The target is a carbohydrate-binding protein from a Bacillota bacterium, and the sequence used here may be a single domain of it.

Target sequence: MNNFLKNLLGLNTNDQEFGTFDEATSWEPTSPRPEDTLNIQYQGILKASGAGEIFVHYGFDSWNRAVNTQKMDRLPDGSFSTAIKVERAHEMNLCFKDSADHWDNNNGHNWNLSLQ

The binder is a helical miniprotein of 93 residues that starts as: SNEEIFESFLEQLKLPKRVKKKARKLRKQALAAGYPNSVVIAIVRAGKRNVDQGKLSKKKLKAYRKRLEDNGLSDDVVDAIIDFVDALVDDAN

Co-folded model of the target and the binder:
């Protein structure tokens, strides 16, 4: 069920703000602000390689603050999801790992979100 | 904690006390059915957005219930989602 959240969210599947569900990594809100609650979704190369546990590794301002690793929740469609609180910062940085310390860092770029 | 994240999220939505009560019941039922906190937050976020945008209304609740049932959600979870959305629509009117 590759569209579990899209189907659950119903009429919102035509909303462009969440159209990143078809990609390997997505988040909402798309333009997060400090103190927001951020939903993060993952179904990238670690999931494709059969990882049963995925962790999001995140930090702020080029990994200089509030670095943390959090186990993601496995959804019925095999994708992974979690929610975190965005700290007060200018930028949020993300990557992912499995329980065997294989990493998905977006080909070395990570995911870097400007915070409003 | 997951509960603290959820409560902080509800406060950001500036929902009336009665609507927040429905969201908390939704969380309780969804967690009992094995759905994680992040899914509950996604449902509440989407429900609020859809009601605000006029995409979800009283007349559309029957179709929305059927969509939830077609996703295989238990009656208790479906009822809690519908109760929450119904309260959202009432608040918007």
């Amino acid at each position: 069920m590759n569209n579990f959240l899209k189907n659950l969210l119903g009429l919102n599947t035509n909303d462009q703000e969440f159209g990143t569900f078809d990609e390997a990594t997505s988040w909402e809100p798309t333009s997060p602000r400090p103190e927001d609650t951020l939903n993060i979704q993952y179904q990238g190369i670690l999931k494709a390689s059969g990882a049963g546990e995925i962790f999001v590794h995140y930090g702020f301002d080029s990994w200089n603050r509030a670095v943390n690793t959090q186990k993601m929740d496995r959804l019925p469609d095999g994708s992974f999801s979690t929610a975190i609180k965005v700290e007060r910062a200018h930028e949020m940085n993300l990557c992912f790992k499995d329980s065997a310390d294989h990493w998905d860092n977006n080909n070395g770029h990570n995911w870097n979100l400007s915070l409003q | 904690s997951n509960e603290e994240i959820f409560e902080s999220f509800l406060e950001q939505l500036k929902l009336p006390k009665r609507v927040k009560k429905k969201a908390r019941k939704l969380r309780k039922q969804a967690l009992a059915a094995g759905y994680p906190n992040s899914v509950v937050i996604a449902i509440v976020r989407a429900g609020k957005r859809n009601v605000d945008q006029g995409k979800l209304s009283k007349k559309k609740l029957k179709a929305y219930r059927k969509r939830l049932e077609d996703n295989g959600l238990s009656d208790d979870v479906v009822d809690a989602i519908i109760d929450f959305v119904d309260a959202l629509v009432d608040d918007a009117n």

The site has two kinds of surface. The target's N-terminal helix offers the hydrophobic F4, L5, L8 and L9, while its strands present the polar E28, T37, N39, D73 and S81. All structures and changes in binding described here come from computation, with nothing measured in an experiment. Each round makes substitutions in the reference, meaning the best binder so far.

## Round 1: The middle of helix 3

Binder A42 grazes target L5, L9 and N39, while R45 forms a salt bridge with target E28 and hydrogen bonds with N39 and the T37 backbone. What do A42->Y and R45->Q do?

Prediction: Affinity falls, and the starting design remains the reference. Y42 rests against target L5, L9 and F18. Q45 keeps both hydrogen bonds but loses E28, and the binder's packing on target F4 disappears. These losses may outweigh the tyrosine's gains.

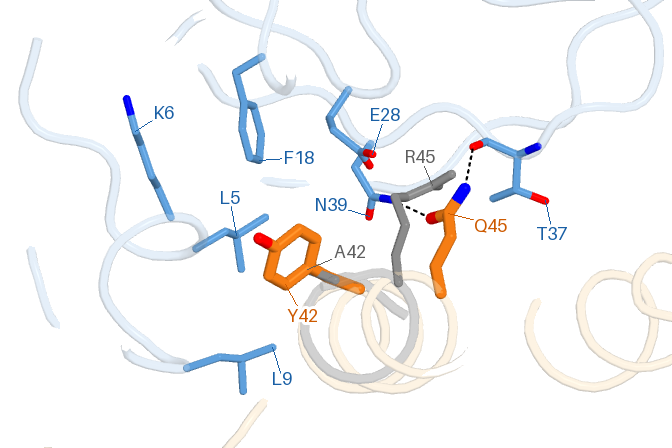
A42->Y and R45->Q near target L9, F18 and E28, with old side chains gray, new ones orange and target residues blue. Throughout, dashed lines are the polar contacts of just the one model drawn; some don't hold up in repeat predictions, and the text doesn't count them.

## Round 2: Helices 3 and 4

Binder I43 packs against target L8, R49 pairs with target E28, K55 brushes target D15, and N71 meets target N7. How do I43->V, R49->N, K55->F and N71->P fare?

Prediction: Modelled affinity falls, so the reference stays. The salt bridge goes, and all four new residues make only glancing contact. Fresh packing on target L11 elsewhere apparently cannot compensate, and proline may also strain helix 4.

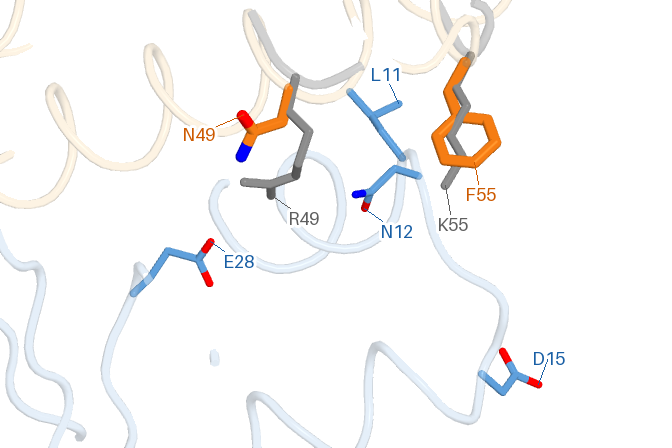
R49->N and K55->F beside target N12, D15 and E28.

## Round 3: Charges and a ring

Binder S8 has no steady partner, F9 lies on target T37, S38 hydrogen-bonds to target N39, D73 and S81, and N71 touches target N7. What follows from S8->D, F9->D, S38->K and N71->F?

Prediction: Affinity falls sharply, and the binder cannot be placed reliably. Lysine may be too long for serine's niche, and aspartate cannot cover T37 as a ring does, but neither effect is isolated.

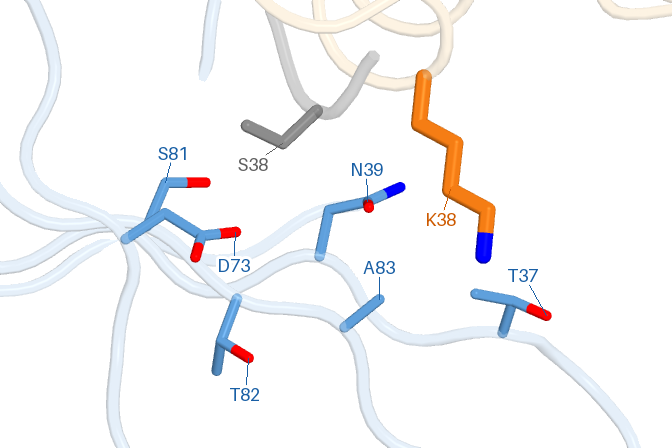
S38->K among target N39, D73 and S81.

## Round 4: Both arginines

Binder R45 and R49 both pair with target E28, while F9 and A46 touch target T37 and L9, respectively. What happens with F9->E, R45->I, A46->L and R49->Y?

Prediction: There is a large fall in computed affinity, with no dependable pose. Removing both positive charges and adding a negative one plausibly suits the acidic strands poorly.

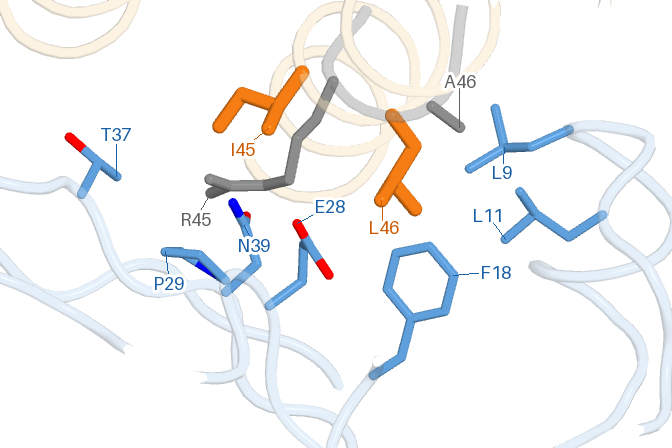
R45->I and A46->L near target L9, E28 and N39.

## Round 5: Rings and glutamates

Binder F9 contacts target T37, Y35 contacts target F4, and R49 bridges to target E28, while L56 has no lasting contact. Do F9->H, Y35->F, R49->E and L56->E help or hurt?

Prediction: Affinity falls steeply, and the binding position becomes uncertain. Repulsion between binder E49 and target E28 is one possible cause.

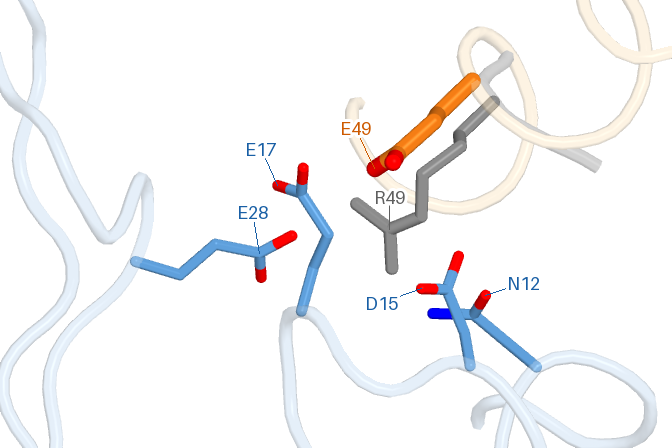
R49->E, laid onto the reference pose, near target D15, E17 and E28.

## Round 6: Two aliphatic residues

Binder R45 engages target E28, T37 and N39, whereas Y64 only skims target L8. Where do R45->V and Y64->L lead?

Prediction: Expected affinity falls far below the reference, without a trustworthy pose. Valine cannot make the side-chain hydrogen bonds that glutamine preserved in round 1, which may explain the larger loss, though Y64->L could contribute.

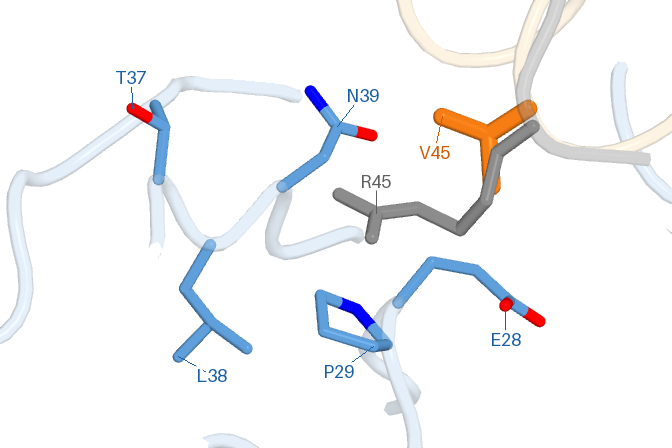
R45->V facing target E28, T37 and N39.

## Round 7: Methionines

Binder I41 sits against target T37, and A46 against target L9. More faintly, I5 touches target T37 and A83, and K55 target D15. What comes of I5->V, I41->M, A46->M and K55->Q?

Prediction: Affinity falls heavily. No reliable complex emerges, so contacts cannot tell us why.

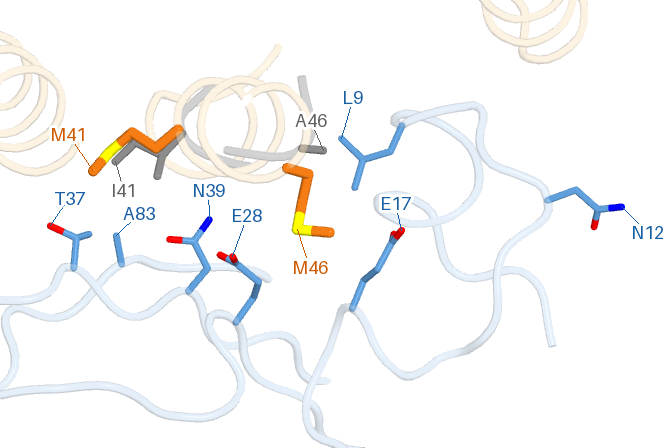
I41->M and A46->M near target T37 and L9.

## Round 8: Shorter side chains

Binder S38 bonds to target N39, D73 and S81, R45 and R49 pair with target E28, and R67 contacts target N7 and G10. What is the effect of S38->G, R45->Q, R49->V and R67->T?

Prediction: Computed affinity falls sharply, leaving the pose unresolved. The likely cost is the removal of several polar anchors at once.

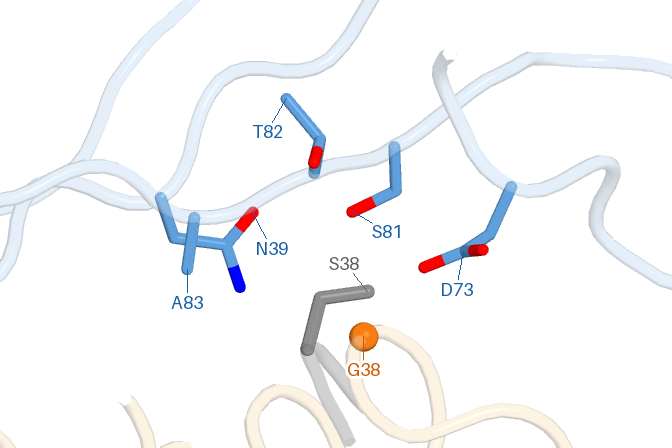
S38->G beside target N39, D73 and S81.

## Round 9: Small polar residues

Binder F9 covers target T37, and R49 pairs with target E28. How does the design respond to F9->S and R49->N?

Prediction: The result is a large fall in affinity. S9 still touches T37, and N49 trades the salt bridge for a hydrogen bond to target E17. Binder Q12 also loses its bond to the target E35 backbone. Merely touching T37 may be a poor replacement for burying it under a ring.

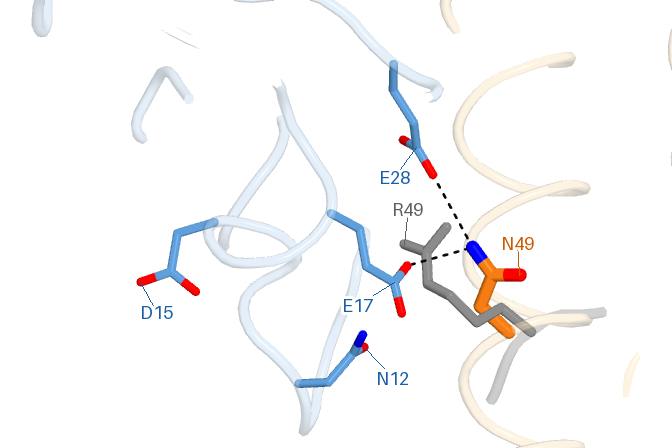
R49->N near target E17 and E28.

## Round 10: Around the loop before helix 3

Binder Q12 bonds to the target E35 backbone, Y35 meets target F4, P36 rests on target D73 and L75, and I41 on target T37. What do Q12->R, Y35->K, P36->W and I41->M bring?

Prediction: Modelled affinity falls a long way, and no pose is convincing. Tryptophan may crowd the loop while lysine removes its aromatic packing.

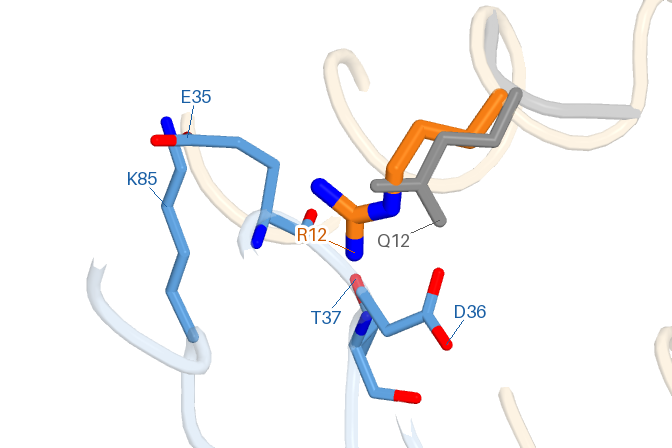
Q12->R, laid onto the reference pose, near target E35, D36 and K85.

## Round 11: The edges of the interface

Binder I5 lightly touches target T37 and A83, and K55 target D15. R67 bonds to the target N7 backbone and packs against N7 and G10, while L73 lies on target L8. What about I5->T, K55->R, R67->L and L73->N?

Prediction: Affinity falls, and the starting design is still the reference. T5 and R55 remain peripheral. L67 keeps only G10, N73 bonds to the L8 backbone, and packing on target F4 is lost. A looser grip on the target helix may be responsible.

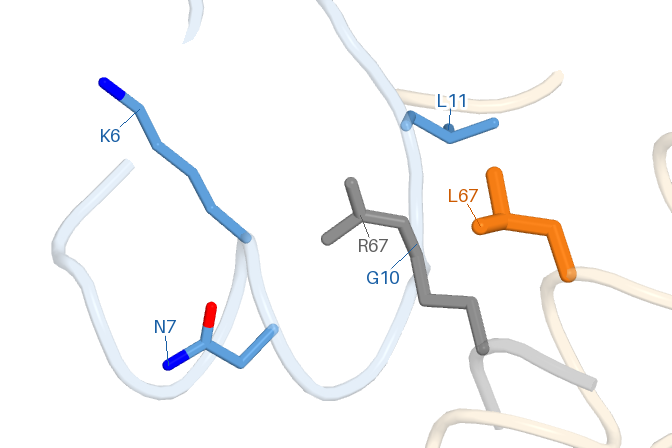
R67->L beside target N7 and G10.

## Round 12: An acid and an amide

Binder Q12 bonds to the target E35 backbone, and A42 hardly reaches target L5, L9 and N39. Which way do Q12->E and A42->Q move things?

Prediction: Affinity rises, and both substitutions enter the reference. E12 hydrogen-bonds to the side chain and backbone of target T37, despite lying against the like-charged D36. Q42 packs against target N39, and binder S8 gains a bond to target K85. The added polar contacts probably outweigh the repulsion, though the credit cannot be divided between the substitutions.

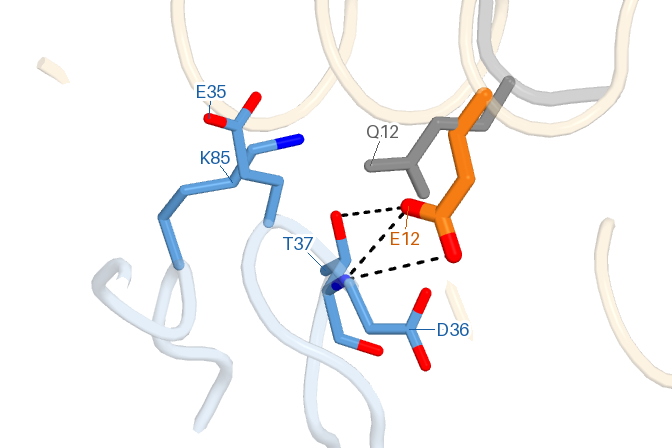
Q12->E near target D36, T37 and K85.

## Round 13: Glutamines in helix 1

Binder F9 packs against target T37, and E12 hydrogen-bonds to it. What results from F9->Q and E12->Q?

Prediction: Expected affinity falls steeply, with no secure placement. Since Q12 is compatible with a defined pose in the starting design, losing the phenylalanine is the likelier cause.

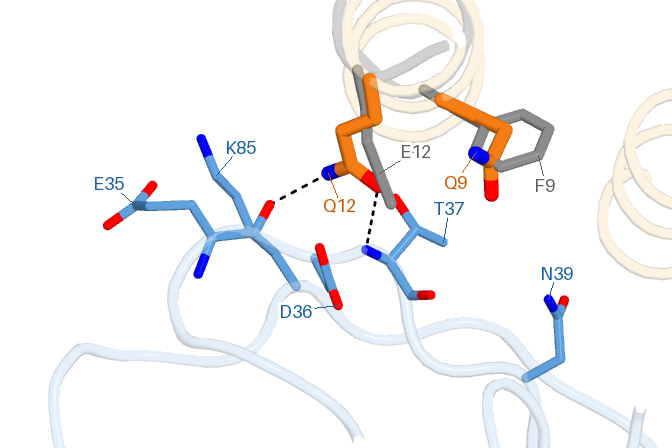
F9->Q and E12->Q around target D36 and T37.

## Round 14: Positions 5 and 9

In the current reference, binder I5 packs against target T37, A83 and I84, with F9 also on T37. How do I5->S and F9->N turn out?

Prediction: Affinity falls greatly, and the pose is undetermined. Small polar residues probably strip helix 1 of the hydrophobic face it lays on the strands.

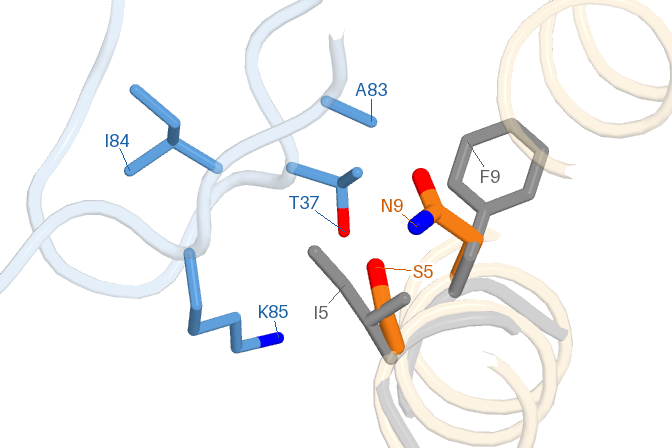
I5->S and F9->N, laid onto the reference pose, near target T37, A83 and I84.

## Round 15: Lysine and aspartate

Binder R45 now lies along target E28 while bonding to T37 and N39, and L68 grazes target L8, L9 and G10. What do R45->K and L68->D change?

Prediction: Computed affinity falls, so neither is kept. K45 retains the hydrogen bonds and forms a salt bridge with E28, but the binder shifts. D68 meets target N3, and binder Y64 loses target L9 and G10. Introducing a charge beside the target's leucines may be the problem.

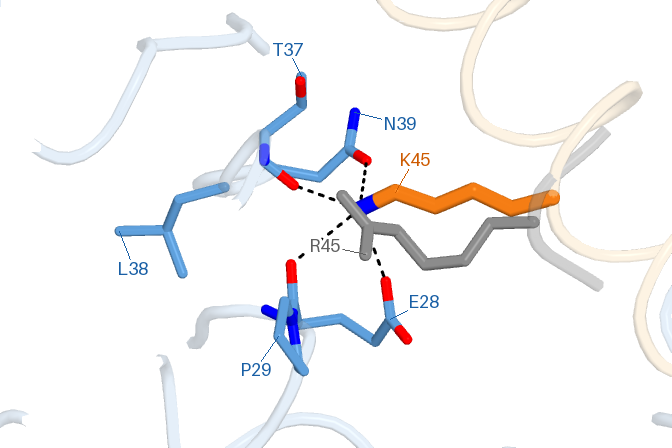
R45->K facing target E28, T37 and N39.

## Round 16: The start of helix 3

Binder S38 bonds to target N39, D73 and S81, and Q42 leans on that same N39. What should we expect from S38->K and Q42->A?

Prediction: Affinity falls sharply, and no credible pose remains. A42 is tolerated in the starting design, so suspicion rests on lysine, as in round 3. Its bulk may matter more than any attraction to D73.

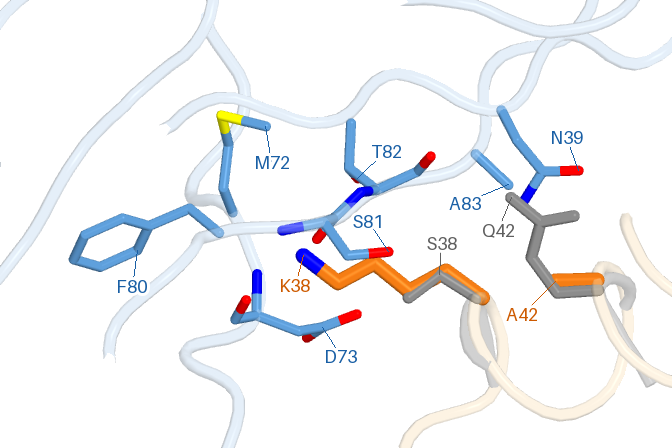
S38->K and Q42->A, laid onto the reference pose, near target N39, D73 and S81.

## Round 17: Side-chain shapes

Binder I5 contacts target T37, A83 and I84, and A46 contacts target L9. N50 brushes target L11, and V19 has no steady partner. How do I5->L, V19->I, A46->I and N50->Q fare?

Prediction: Modelled affinity rises, and this variant becomes the reference. Binder L5 adds target K85 to its contacts, and I46 reaches target M1, L9, L11 and F18. I19 and Q50 gain nothing at the interface. Fuller hydrophobic packing is a plausible reason, although none of the four is tested alone. Leucine and methionine at 46 appear in losing variants, so shape or the accompanying substitutions may matter.

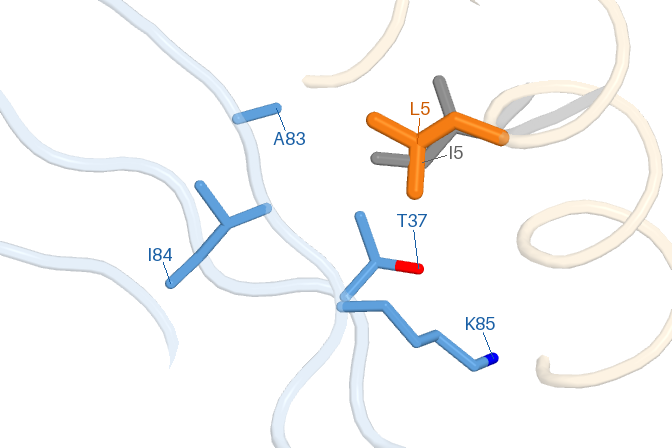
I5->L against target T37, A83, I84 and K85.

## Round 18: Helices 1 and 3

Binder L5, F9 and I41 all press on target T37, and R49 now pairs with target E17. What follows from L5->H, F9->D, I41->V and R49->Y?

Prediction: There is a steep fall in affinity, with the binder's position in doubt. Thinning the nonpolar cover over T37 while removing a salt bridge could account for it.

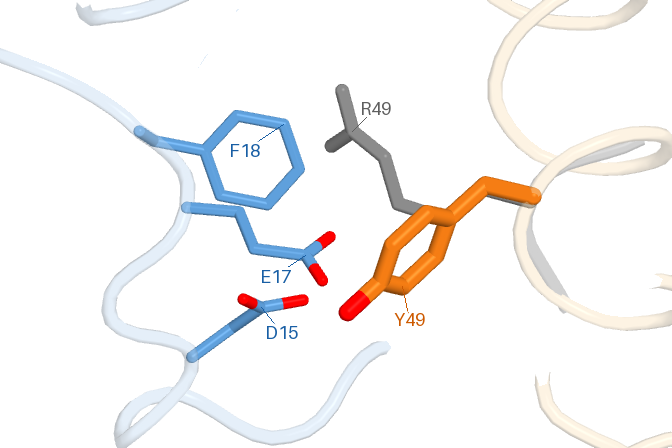
R49->Y, laid onto the reference pose, near target D15, E17 and F18.

## Round 19: Across both surfaces

Binder S38 bonds to target N39, D73 and S81, and V39 touches target F4 and L75. Q53 bonds to target E17, and L68 rests on target L9. Where do S38->T, V39->S, Q53->E and L68->G take the design?

Prediction: Affinity falls far, and the reference stands. The binder moves, with T38 keeping N39 and S81 but losing D73. S39 and G68 scarcely reach the target, and E53 lets go of E17, perhaps through charge repulsion. Lost hydrophobic packing probably adds to these polar losses.

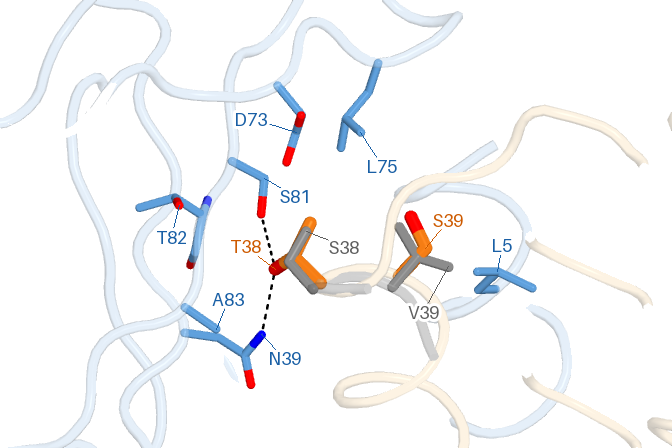
S38->T and V39->S near target N39, D73, L75 and S81.

## What the target wants

The best design is the one from round 17, whose predicted affinity is far above that of the start and whose interface is modelled with confidence. It carries I5->L, Q12->E, V19->I, A42->Q, A46->I and N50->Q.

Final sequence: SNEELFESFLEELKLPKRIKKKARKLRKQALAAGYPNSVVIQIVRIGKRQVDQGKLSKKKLKAYRKRLEDNGLSDDVVDAIIDFVDALVDDAN

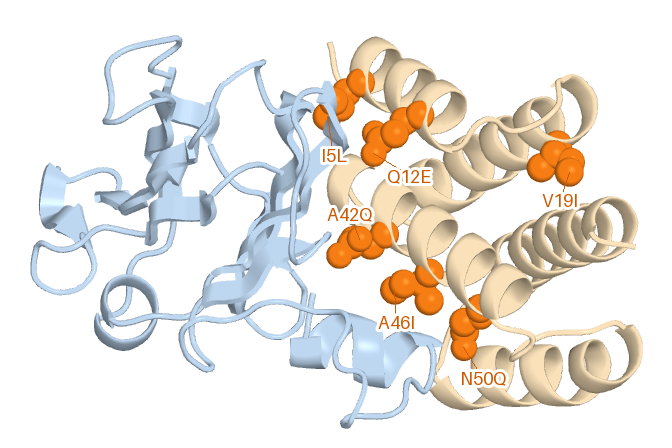
The final complex, with the target pale blue, the binder pale orange and side chains that differ from the start as orange spheres.

The predictions favor hydrophobic cover over target T37 from binder L5, F9 and I41. Every variant that replaces F9 with a more polar residue fares much worse, although each carries other changes too. Around the target's N-terminal helix, they favor nonpolar packing from binder Y35, V39, I43, I46, L68 and L73.

On the polar surface, the predictions favor a small serine at binder position 38 for target D73 and S81, glutamate at 12 for target T37, and glutamine at 42 for target E28 and N39. They also favor arginine at 45, donating hydrogen bonds to target T37 and N39, and at 49, facing target E17 or E28. The changes to avoid, on this computed evidence, are bulk at 38, nonpolar residues at 45, loss of the positive charge at 49, and small or polar replacements in either hydrophobic patch.